Minibinder changes against a DUF1476 domain

The site on this DUF1476 domain-containing protein from Hyphomicrobiales poses a problem of mixed chemistry. Its helices carry aromatic and aliphatic side chains among many charged ones, next to an acidic loop. A binder, here a helical protein of 90 residues, has to cover the greasy patches without stranding charges away from water.

Target sequence: MSSFNEREQSIEAKFAHDENLRFKATARRNKLLGQWAAGLLGLDATAAGDLVTRIIRADFEEQGDEDVFRFLRAEFDKHQIEQSDHQIRRTMDELLVEAVDQVQAGI

Starting binder: MDPFDELLQRIIEEVEKPEPIEGVKEAAFRALEKVKDLPEYKKYVVGFRKLVEEEDPEVVMIFLKRLKNDPGARERWRKAFERYAKEAAQ

In silico complex, binder last:
């Protein structure tokens, strides 16, 4: 019991720290993604905040990032913004890297 | 249903209501408040409350999404919350 709990605590503490970074970076990435998309769409600050919220809720629906991609694809198509699937996915990847850096830097 | 999974489902149902993201923490707290005195949930309420208190609304959403969709993460966090509740009671 004690040995099992000690081993489990060490593994779960490590995973908790890793998962916490993952959660914070994913949340930050979605905010950066919304700000990026808002700029392309020409949205004011209020509409940009609403867009960020919609991205976060879209990400909530399914495991992985495909629902975020589909949301952005639909928004860009609806507003006739020229962004290819490759450009959207590349931006999602690049902003995740930036989000990790920001979270680790405390900003 | 496992009490952890049932509590998680109750929290998710509240946070999925159409509200601004800023309301996510209050929605989670509403679910936790409803069951705080029920013995079968008590050991998980402490951990969920702490996380919801300490994290930004957006992080809470990502955390809940992970537990919703990943049984391995659910099991790891269930054990972590059980341990946290035991330590908090000391």
């Amino acid at each position: 019991m004690s040995s099992f709990n000690e081993r489990e605590q060490s593994i779960e503490a490590k995973f908790a720290h890793d998962e916490n970074l993952r959660f914070k970076a994913t949340a930050r990435r979605n905010k950066l993604l919304g700000q990026w998309a808002a700029g392309l769409l020409g949205l004011d600050a209020t509409a940009a905040g609403d867009l960020v919220t919609r991205i976060i809720r879209a990400d909530f629906e399914e495991q992985g990032d495909e629902d975020v991609f589909r949301f952005l694809r639909a928004e860009f198509d609806k507003h006739q913004i020229e962004q290819s699937d490759h450009q959207i996915r590349r931006t999602m990847d690049e902003l995740l890297v930036e989000a990790v850096d920001q979270v680790q830097a405390g900003i | 249903m496992d009490p952890f999974d049932e509590l998680l489902q109750r929290i998710i149902e509240e946070v999925e209501k159409p509200e601004p993201i800023e309301g996510v923490k209050e929605a989670a707290f509403r679910a936790l408040e409803k069951v705080k005195d029920l013995p079968e949930y008590k050991k998980y309420v402490v951990g969920f409350r702490k996380l919801v208190e300490e994290e930004d609304p957006e992080v809470v959403m990502i955390f809940l999404k992970r537990l919703k969709n990943d049984p391995g993460a659910r099991e790891r966090w269930r054990k972590a919350f059980e341990r946290y509740a035991k330590e908090a009671a000391q």

Every structure and binding outcome here comes from computation, and nothing has been measured. Each mutant is built from and compared with the working design, the best one so far.

Mutant 1. K17P replaces a lysine in the binder's first helix that only grazes target Arg57. The mutant is predicted to bind worse, and the starting sequence remains the working design. No reliable bound arrangement emerges. Proline lacks an amide hydrogen and restricts the backbone, so it may distort the stretch that hydrogen-bonds to Arg57.

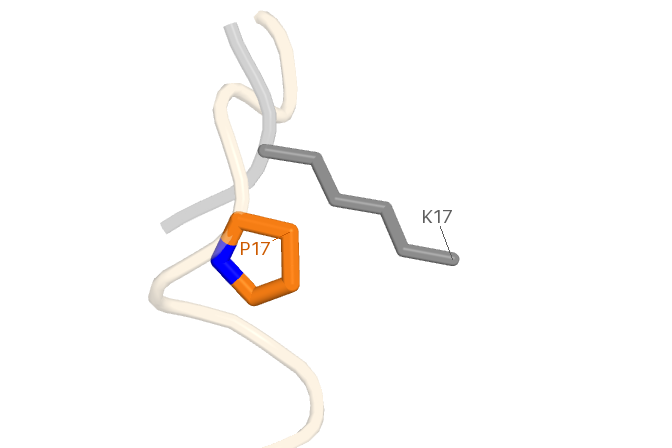
K17P, with the old side chain in gray and the new in orange; target residues, blue in these close-ups, are too distant to appear here. These views use one predicted model apiece and draw its polar contacts as dashes; only those that persist from model to model count as bonds in the text.

Mutant 2. E16R reverses the charge of a first-helix residue lying against target Phe60. The modelled interaction gets much stronger, and this becomes the working design. Arg16 keeps the Phe60 contact and forms a salt bridge with target Glu61, while binder Leu64 now reaches Phe60 and binder Lys68 reaches Glu61. A positive charge probably suits this acidic edge better than a carboxylate does.

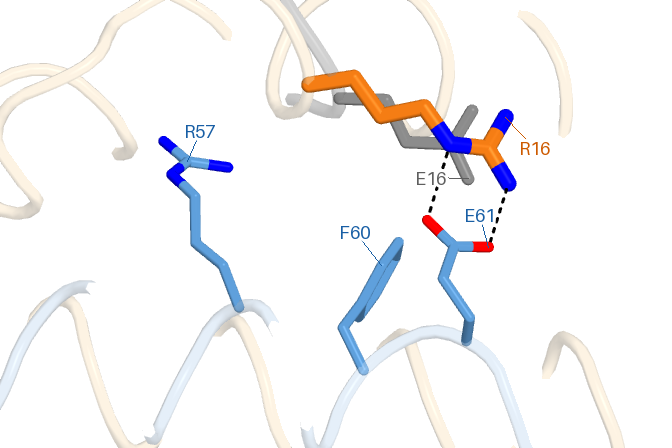
E16R with target Arg57, Phe60 and Glu61.

Mutant 3. I21Q changes a second-helix isoleucine that rests against target Thr53 and Ile56. The result is a large predicted loss, so Ile21 stays. The complex cannot be modelled with confidence. A polar amide is probably a poor substitute for branched hydrocarbon beside Ile56.

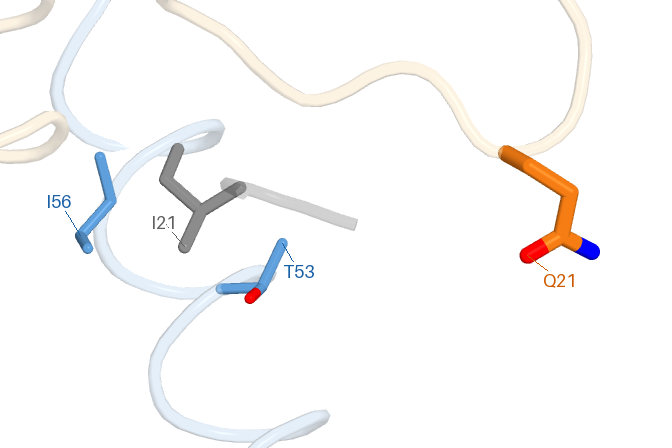
I21Q superimposed on the earlier design's pose, with target Thr53 and Ile56.

Mutant 4. I62A trims a fourth-helix side chain that meets target Phe23, Thr26 and Ala27. This is predicted to strengthen binding and is carried forward. Ala62 touches the same residues, and binder Glu55 gains a salt bridge with target Lys24. Binder Val59 moves from Lys24 to target Ala27, and some neighboring contacts lapse. The smaller side chain may let the helices settle together more comfortably.

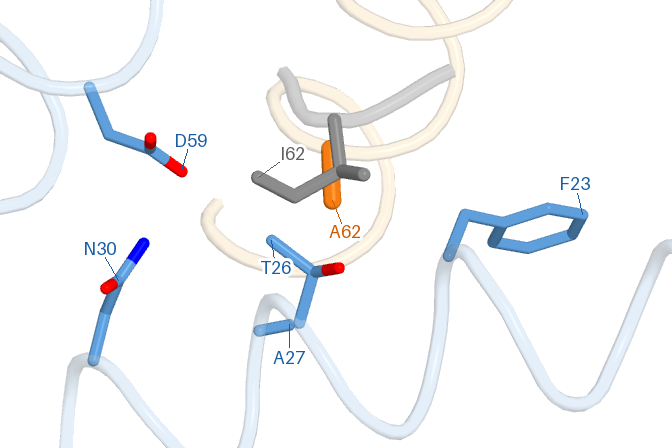
I62A with target Phe23, Thr26, Ala27, Asn30 and Asp59.

Mutant 5. I21G removes the binder side chain that contacts target Thr53 and Ile56. The mutant is predicted to bind far worse and is set aside. Gly21 makes no lasting contact, and the binder shifts, forming new contacts with target Arg57 and Arg28 but losing others with Thr26 and Ala27. Together with the glutamine result, this suggests that nonpolar bulk here helps hold the binder in place.

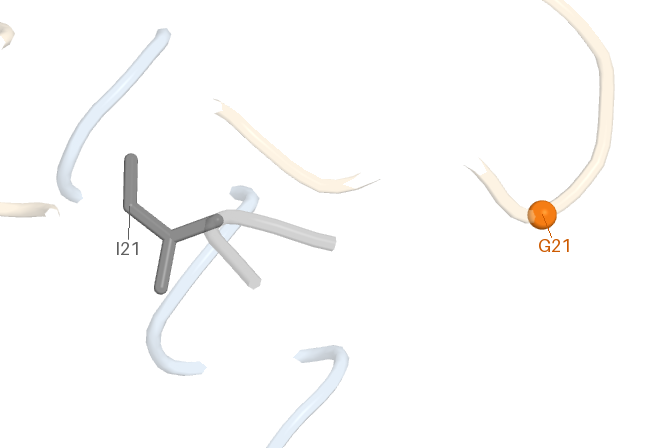
I21G, with the old binder superimposed on the new pose and no target residue near enough to draw.

Mutant 6. K65I alters a fourth-helix lysine that lies against target Asp59 and Phe60, forms a salt bridge with Asp59, and hydrogen-bonds to the backbone of Asp59 and Gly64. The modelled interaction gets much weaker, and Lys65 is kept. Ile65 still touches Asp59 and Phe60 but makes no polar bonds, and binder Lys68 loses its bond to the target Glu61 backbone. A bulky, wholly nonpolar group may sit badly among the oxygens at this loop.

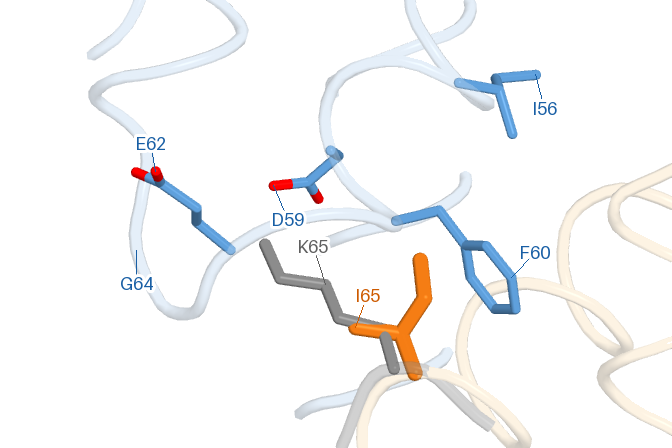
K65I with target Ile56, Asp59, Phe60, Glu62 and Gly64.

Mutant 7. V59A shortens a fourth-helix residue in contact with target Phe23 and Ala27. A predicted gain follows, and the change joins the working design. Ala59 touches only Phe23, which binder Glu55 now also reaches, while binder Glu58 and Lys68 each give up a contact. As at position 62, a small side chain seems to fit this face better, and alanine also favors a helix more than valine does.

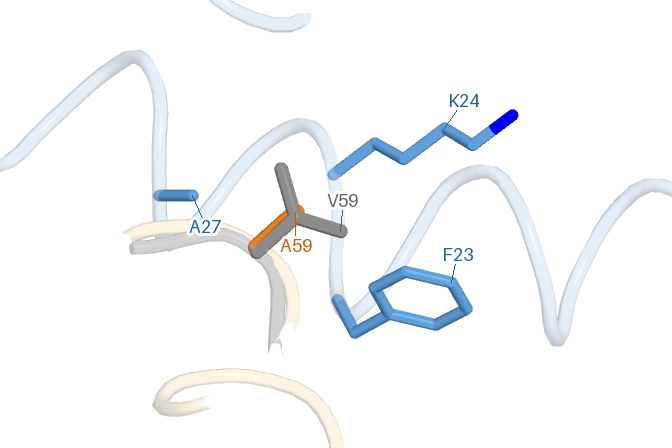
V59A with target Phe23, Lys24 and Ala27.

Mutant 8. R76F swaps out a fifth-helix arginine that leans on target Phe15 and forms a salt bridge with target Glu19. The change is expected to hurt badly and is dropped. No dependable pose is found, so the cause is uncertain. A rigid ring may be hard to accommodate between Phe15 and the charged Glu19.

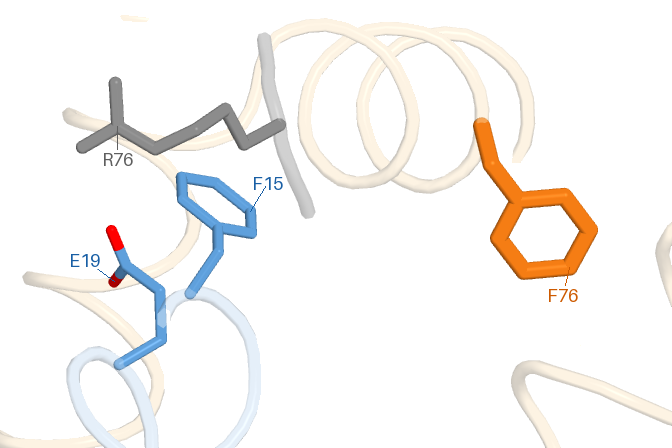
R76F superimposed on the earlier design's pose, with target Phe15 and Glu19.

Mutant 9. K79R exchanges one basic residue for another at a fifth-helix position with no persistent target contact. Predicted binding is essentially unchanged, and Lys79 stays. Arg79 does not engage the target either, and the charge is the same.

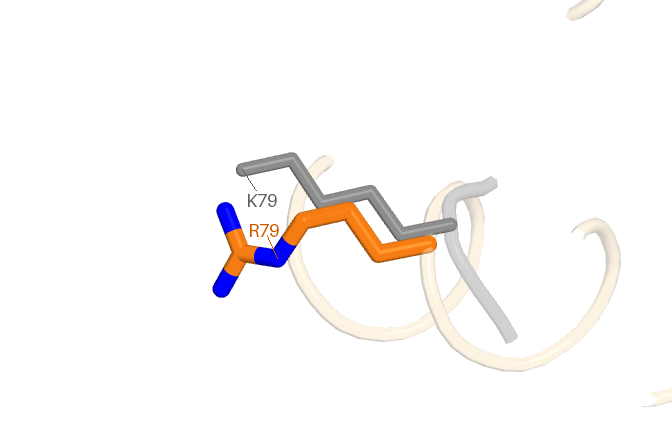
K79R, with no target residue close enough to show.

Mutant 10. W77F shrinks a fifth-helix aromatic that touches target Glu19 and Phe23 and hydrogen-bonds to Glu19. The modelled interaction holds about level, so the working design keeps Trp77. Phe77 touches both residues without the hydrogen bond, which suggests that covering this surface matters more than the indole NH.

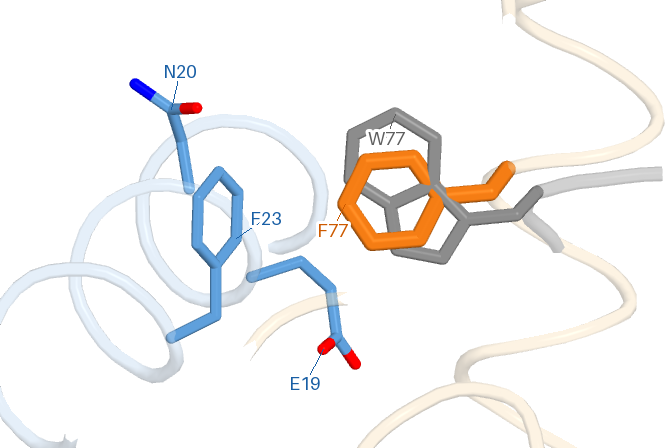
W77F with target Glu19, Asn20 and Phe23.

Mutant 11. L64M changes a fourth-helix leucine resting on target Phe60. It is expected neither to help nor to hurt, and is not adopted. Met64 keeps that contact, while binder Asn69 picks up target Glu62 and binder Trp77 picks up target Asn20. Either hydrophobic side chain appears adequate beside the ring.

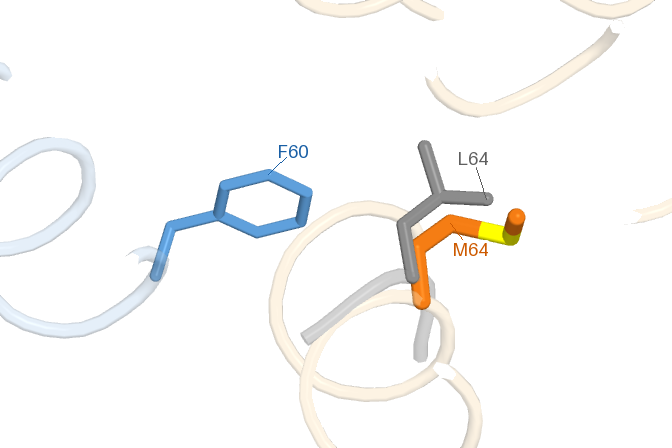
L64M with target Phe60.

Mutant 12. N69T replaces a fourth-helix asparagine that touches Gln63 in the target's loop. The mutant is predicted to bind about as well, and Asn69 remains. Thr69 reaches target Glu62 as well as Gln63, but the added contact brings no evident benefit.

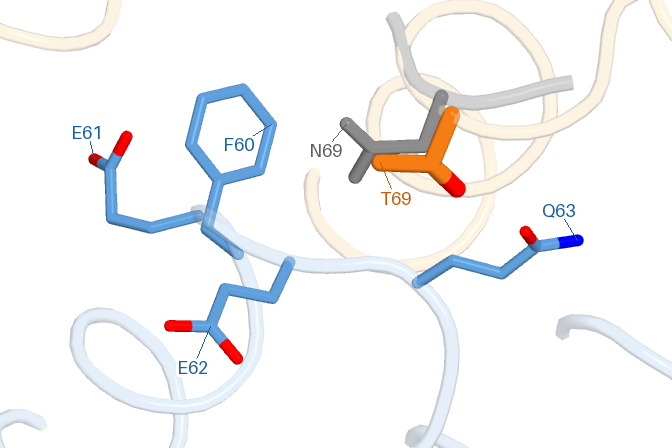
N69T with target Phe60, Glu61, Glu62 and Gln63.

Mutant 13. K65T puts threonine in place of the binder lysine that bonds to target Asp59 and Gly64 and lies against Phe60. There is little predicted change, and the working design stands. Thr65 touches only Phe60, and binder Leu64 loses its contact with that ring. The lysine's polar bonds therefore seem dispensable, and their loss alone cannot explain the isoleucine result. Threonine may be tolerated because it is smaller and partly polar.

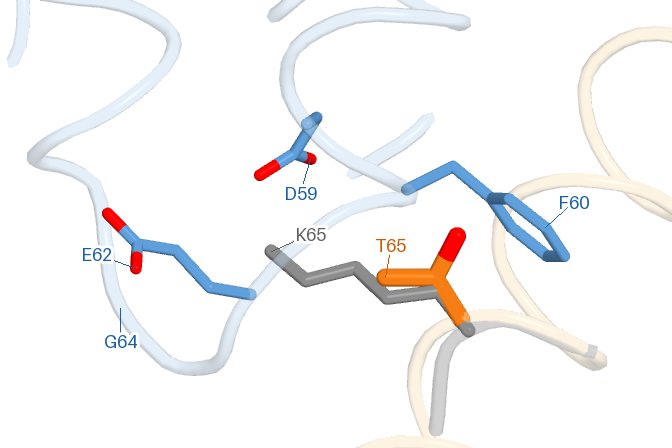
K65T with target Asp59, Phe60, Glu62 and Gly64.

Mutant 14. V24D introduces an acid at a second-helix valine that just brushes target Arg57. This is predicted to weaken binding sharply, and Val24 is retained. Asp24 does form a salt bridge with Arg57, while the one between binder Arg76 and target Glu19 disappears. The contacts do not fully explain the loss; aspartate may disturb the binder's own helix or packing.

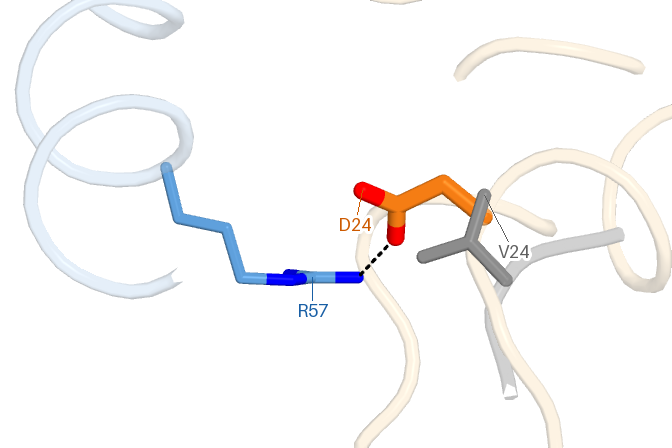
V24D with target Arg57.

Mutant 15. K65R offers a different positive group where the binder's lysine meets target Asp59, Phe60 and Gly64. The modelled interaction is about as strong as before, so lysine stays. Arg65 preserves those contacts and adds a hydrogen bond to the target Glu62 backbone. As with threonine, the extent of polar bonding here seems to matter little.

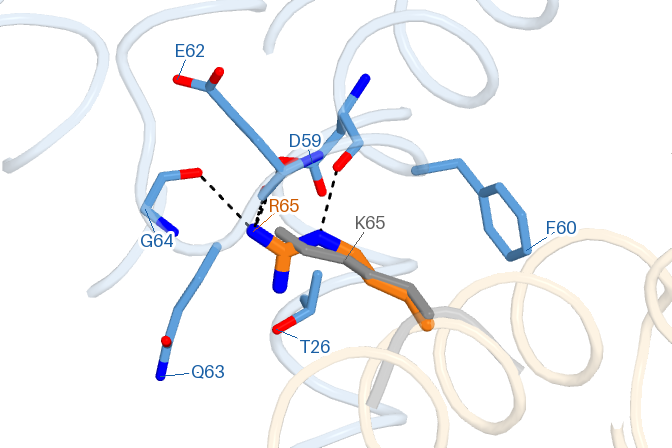
K65R with target Thr26, Asp59, Phe60, Glu62, Gln63 and Gly64.

Mutant 16. N69D, R76G and A80V are made together. In the fourth helix, Asn69 touches target Gln63; in the fifth, Arg76 meets target Phe15 and Glu19, and Ala80 has no regular partner. The combination is predicted to bind better and becomes the working design. Asp69 hydrogen-bonds with target Gln63 and the Gly64 backbone, Gly76 only skims Phe15, and Val80 lies against target Glu12, Phe15 and Ala16. Binder Trp77 also reaches Ala16, and binder Arg83 gains a salt bridge with target Glu8. The fifth helix may now sit closer to the target, though no single change can be credited. Arg76's salt bridge is evidently not essential in this combination.

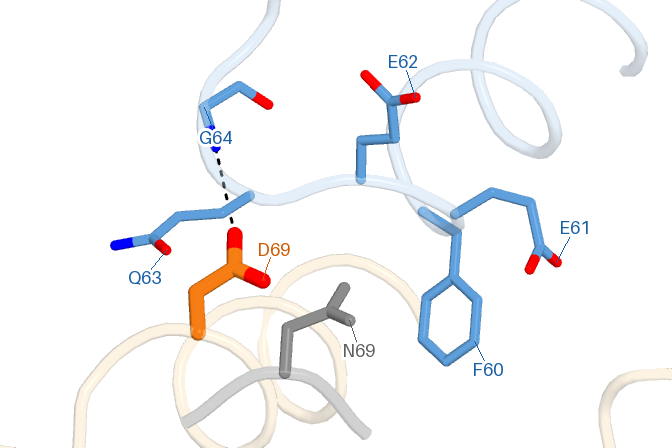
N69D with target Phe60, Glu61, Glu62, Gln63 and Gly64.

Mutant 17. I21H, W77K and R83S change the second and fifth helices at once. Ile21 touches target Ile56, and Trp77 covers target Phe15, Ala16 and Glu19. Arg83 forms salt bridges with target Glu8 and Glu12, hydrogen-bonds to Asn5 and touches Gln9. The predicted loss is large, and the changes are discarded. No trustworthy complex emerges. Losing Ile21 would fit the earlier results there, but the aromatic cover and salt bridges go too, so the blame cannot be divided.

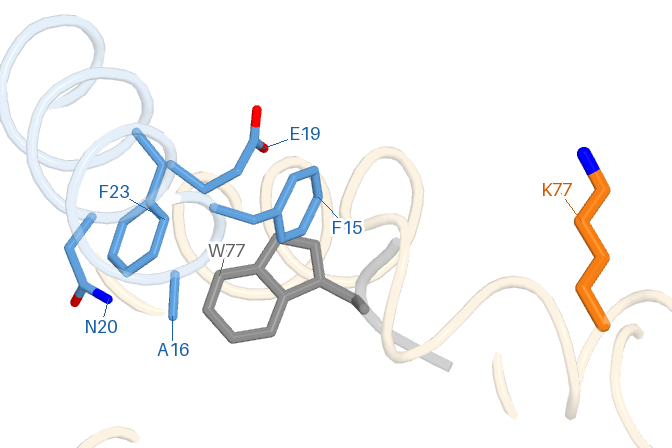
W77K superimposed on the earlier design's pose, with target Phe15, Ala16, Glu19, Asn20 and Phe23.

The best design overall is mutant 16, carrying E16R, V59A, I62A, N69D, R76G and A80V. It is predicted to bind far better than the starting sequence, and its interface is modelled with confidence.

Final binder: MDPFDELLQRIIEEVRKPEPIEGVKEAAFRALEKVKDLPEYKKYVVGFRKLVEEEDPEAVMAFLKRLKDDPGAREGWRKVFERYAKEAAQ

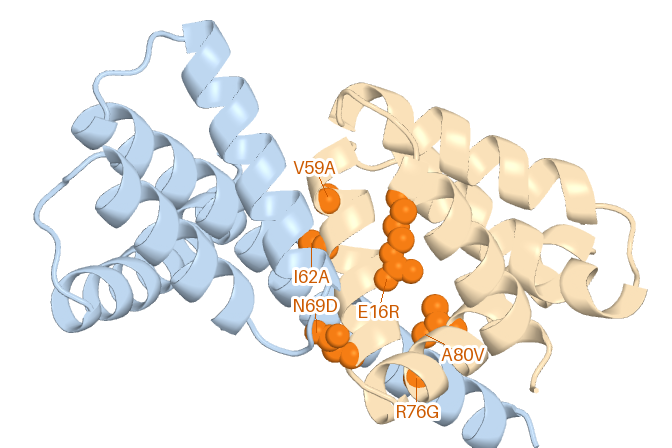
The final complex, with the target in pale blue, the binder in pale orange and side chains that differ from the start as orange spheres.

The predictions favor a binder that covers two hydrophobic patches on this target. Around target Ile56 and Phe60, that means isoleucine at binder position 21 and leucine or methionine at 64, supported by Ile12 and Met61. Around target Phe23, Thr26 and Ala27, alanine is favored over larger branched residues at 59 and 62, with Leu51 and Phe63 alongside. Either tryptophan or phenylalanine serves at 77, tested before the fifth helix was altered.

At the polar edges, the predictions favor arginine at binder position 16, facing target Glu61, while 65 accepts lysine, arginine or threonine. Asp69, Gly76 and Val80 are supported only as a set, which brings Arg83 to the target's Glu8. The choices predicted to hurt are proline at 17, glutamine or glycine at 21, aspartate at 24, isoleucine at 65 and phenylalanine at 76. A new salt bridge or hydrogen bond does not by itself ensure a predicted gain; the side chain also has to suit the space it occupies.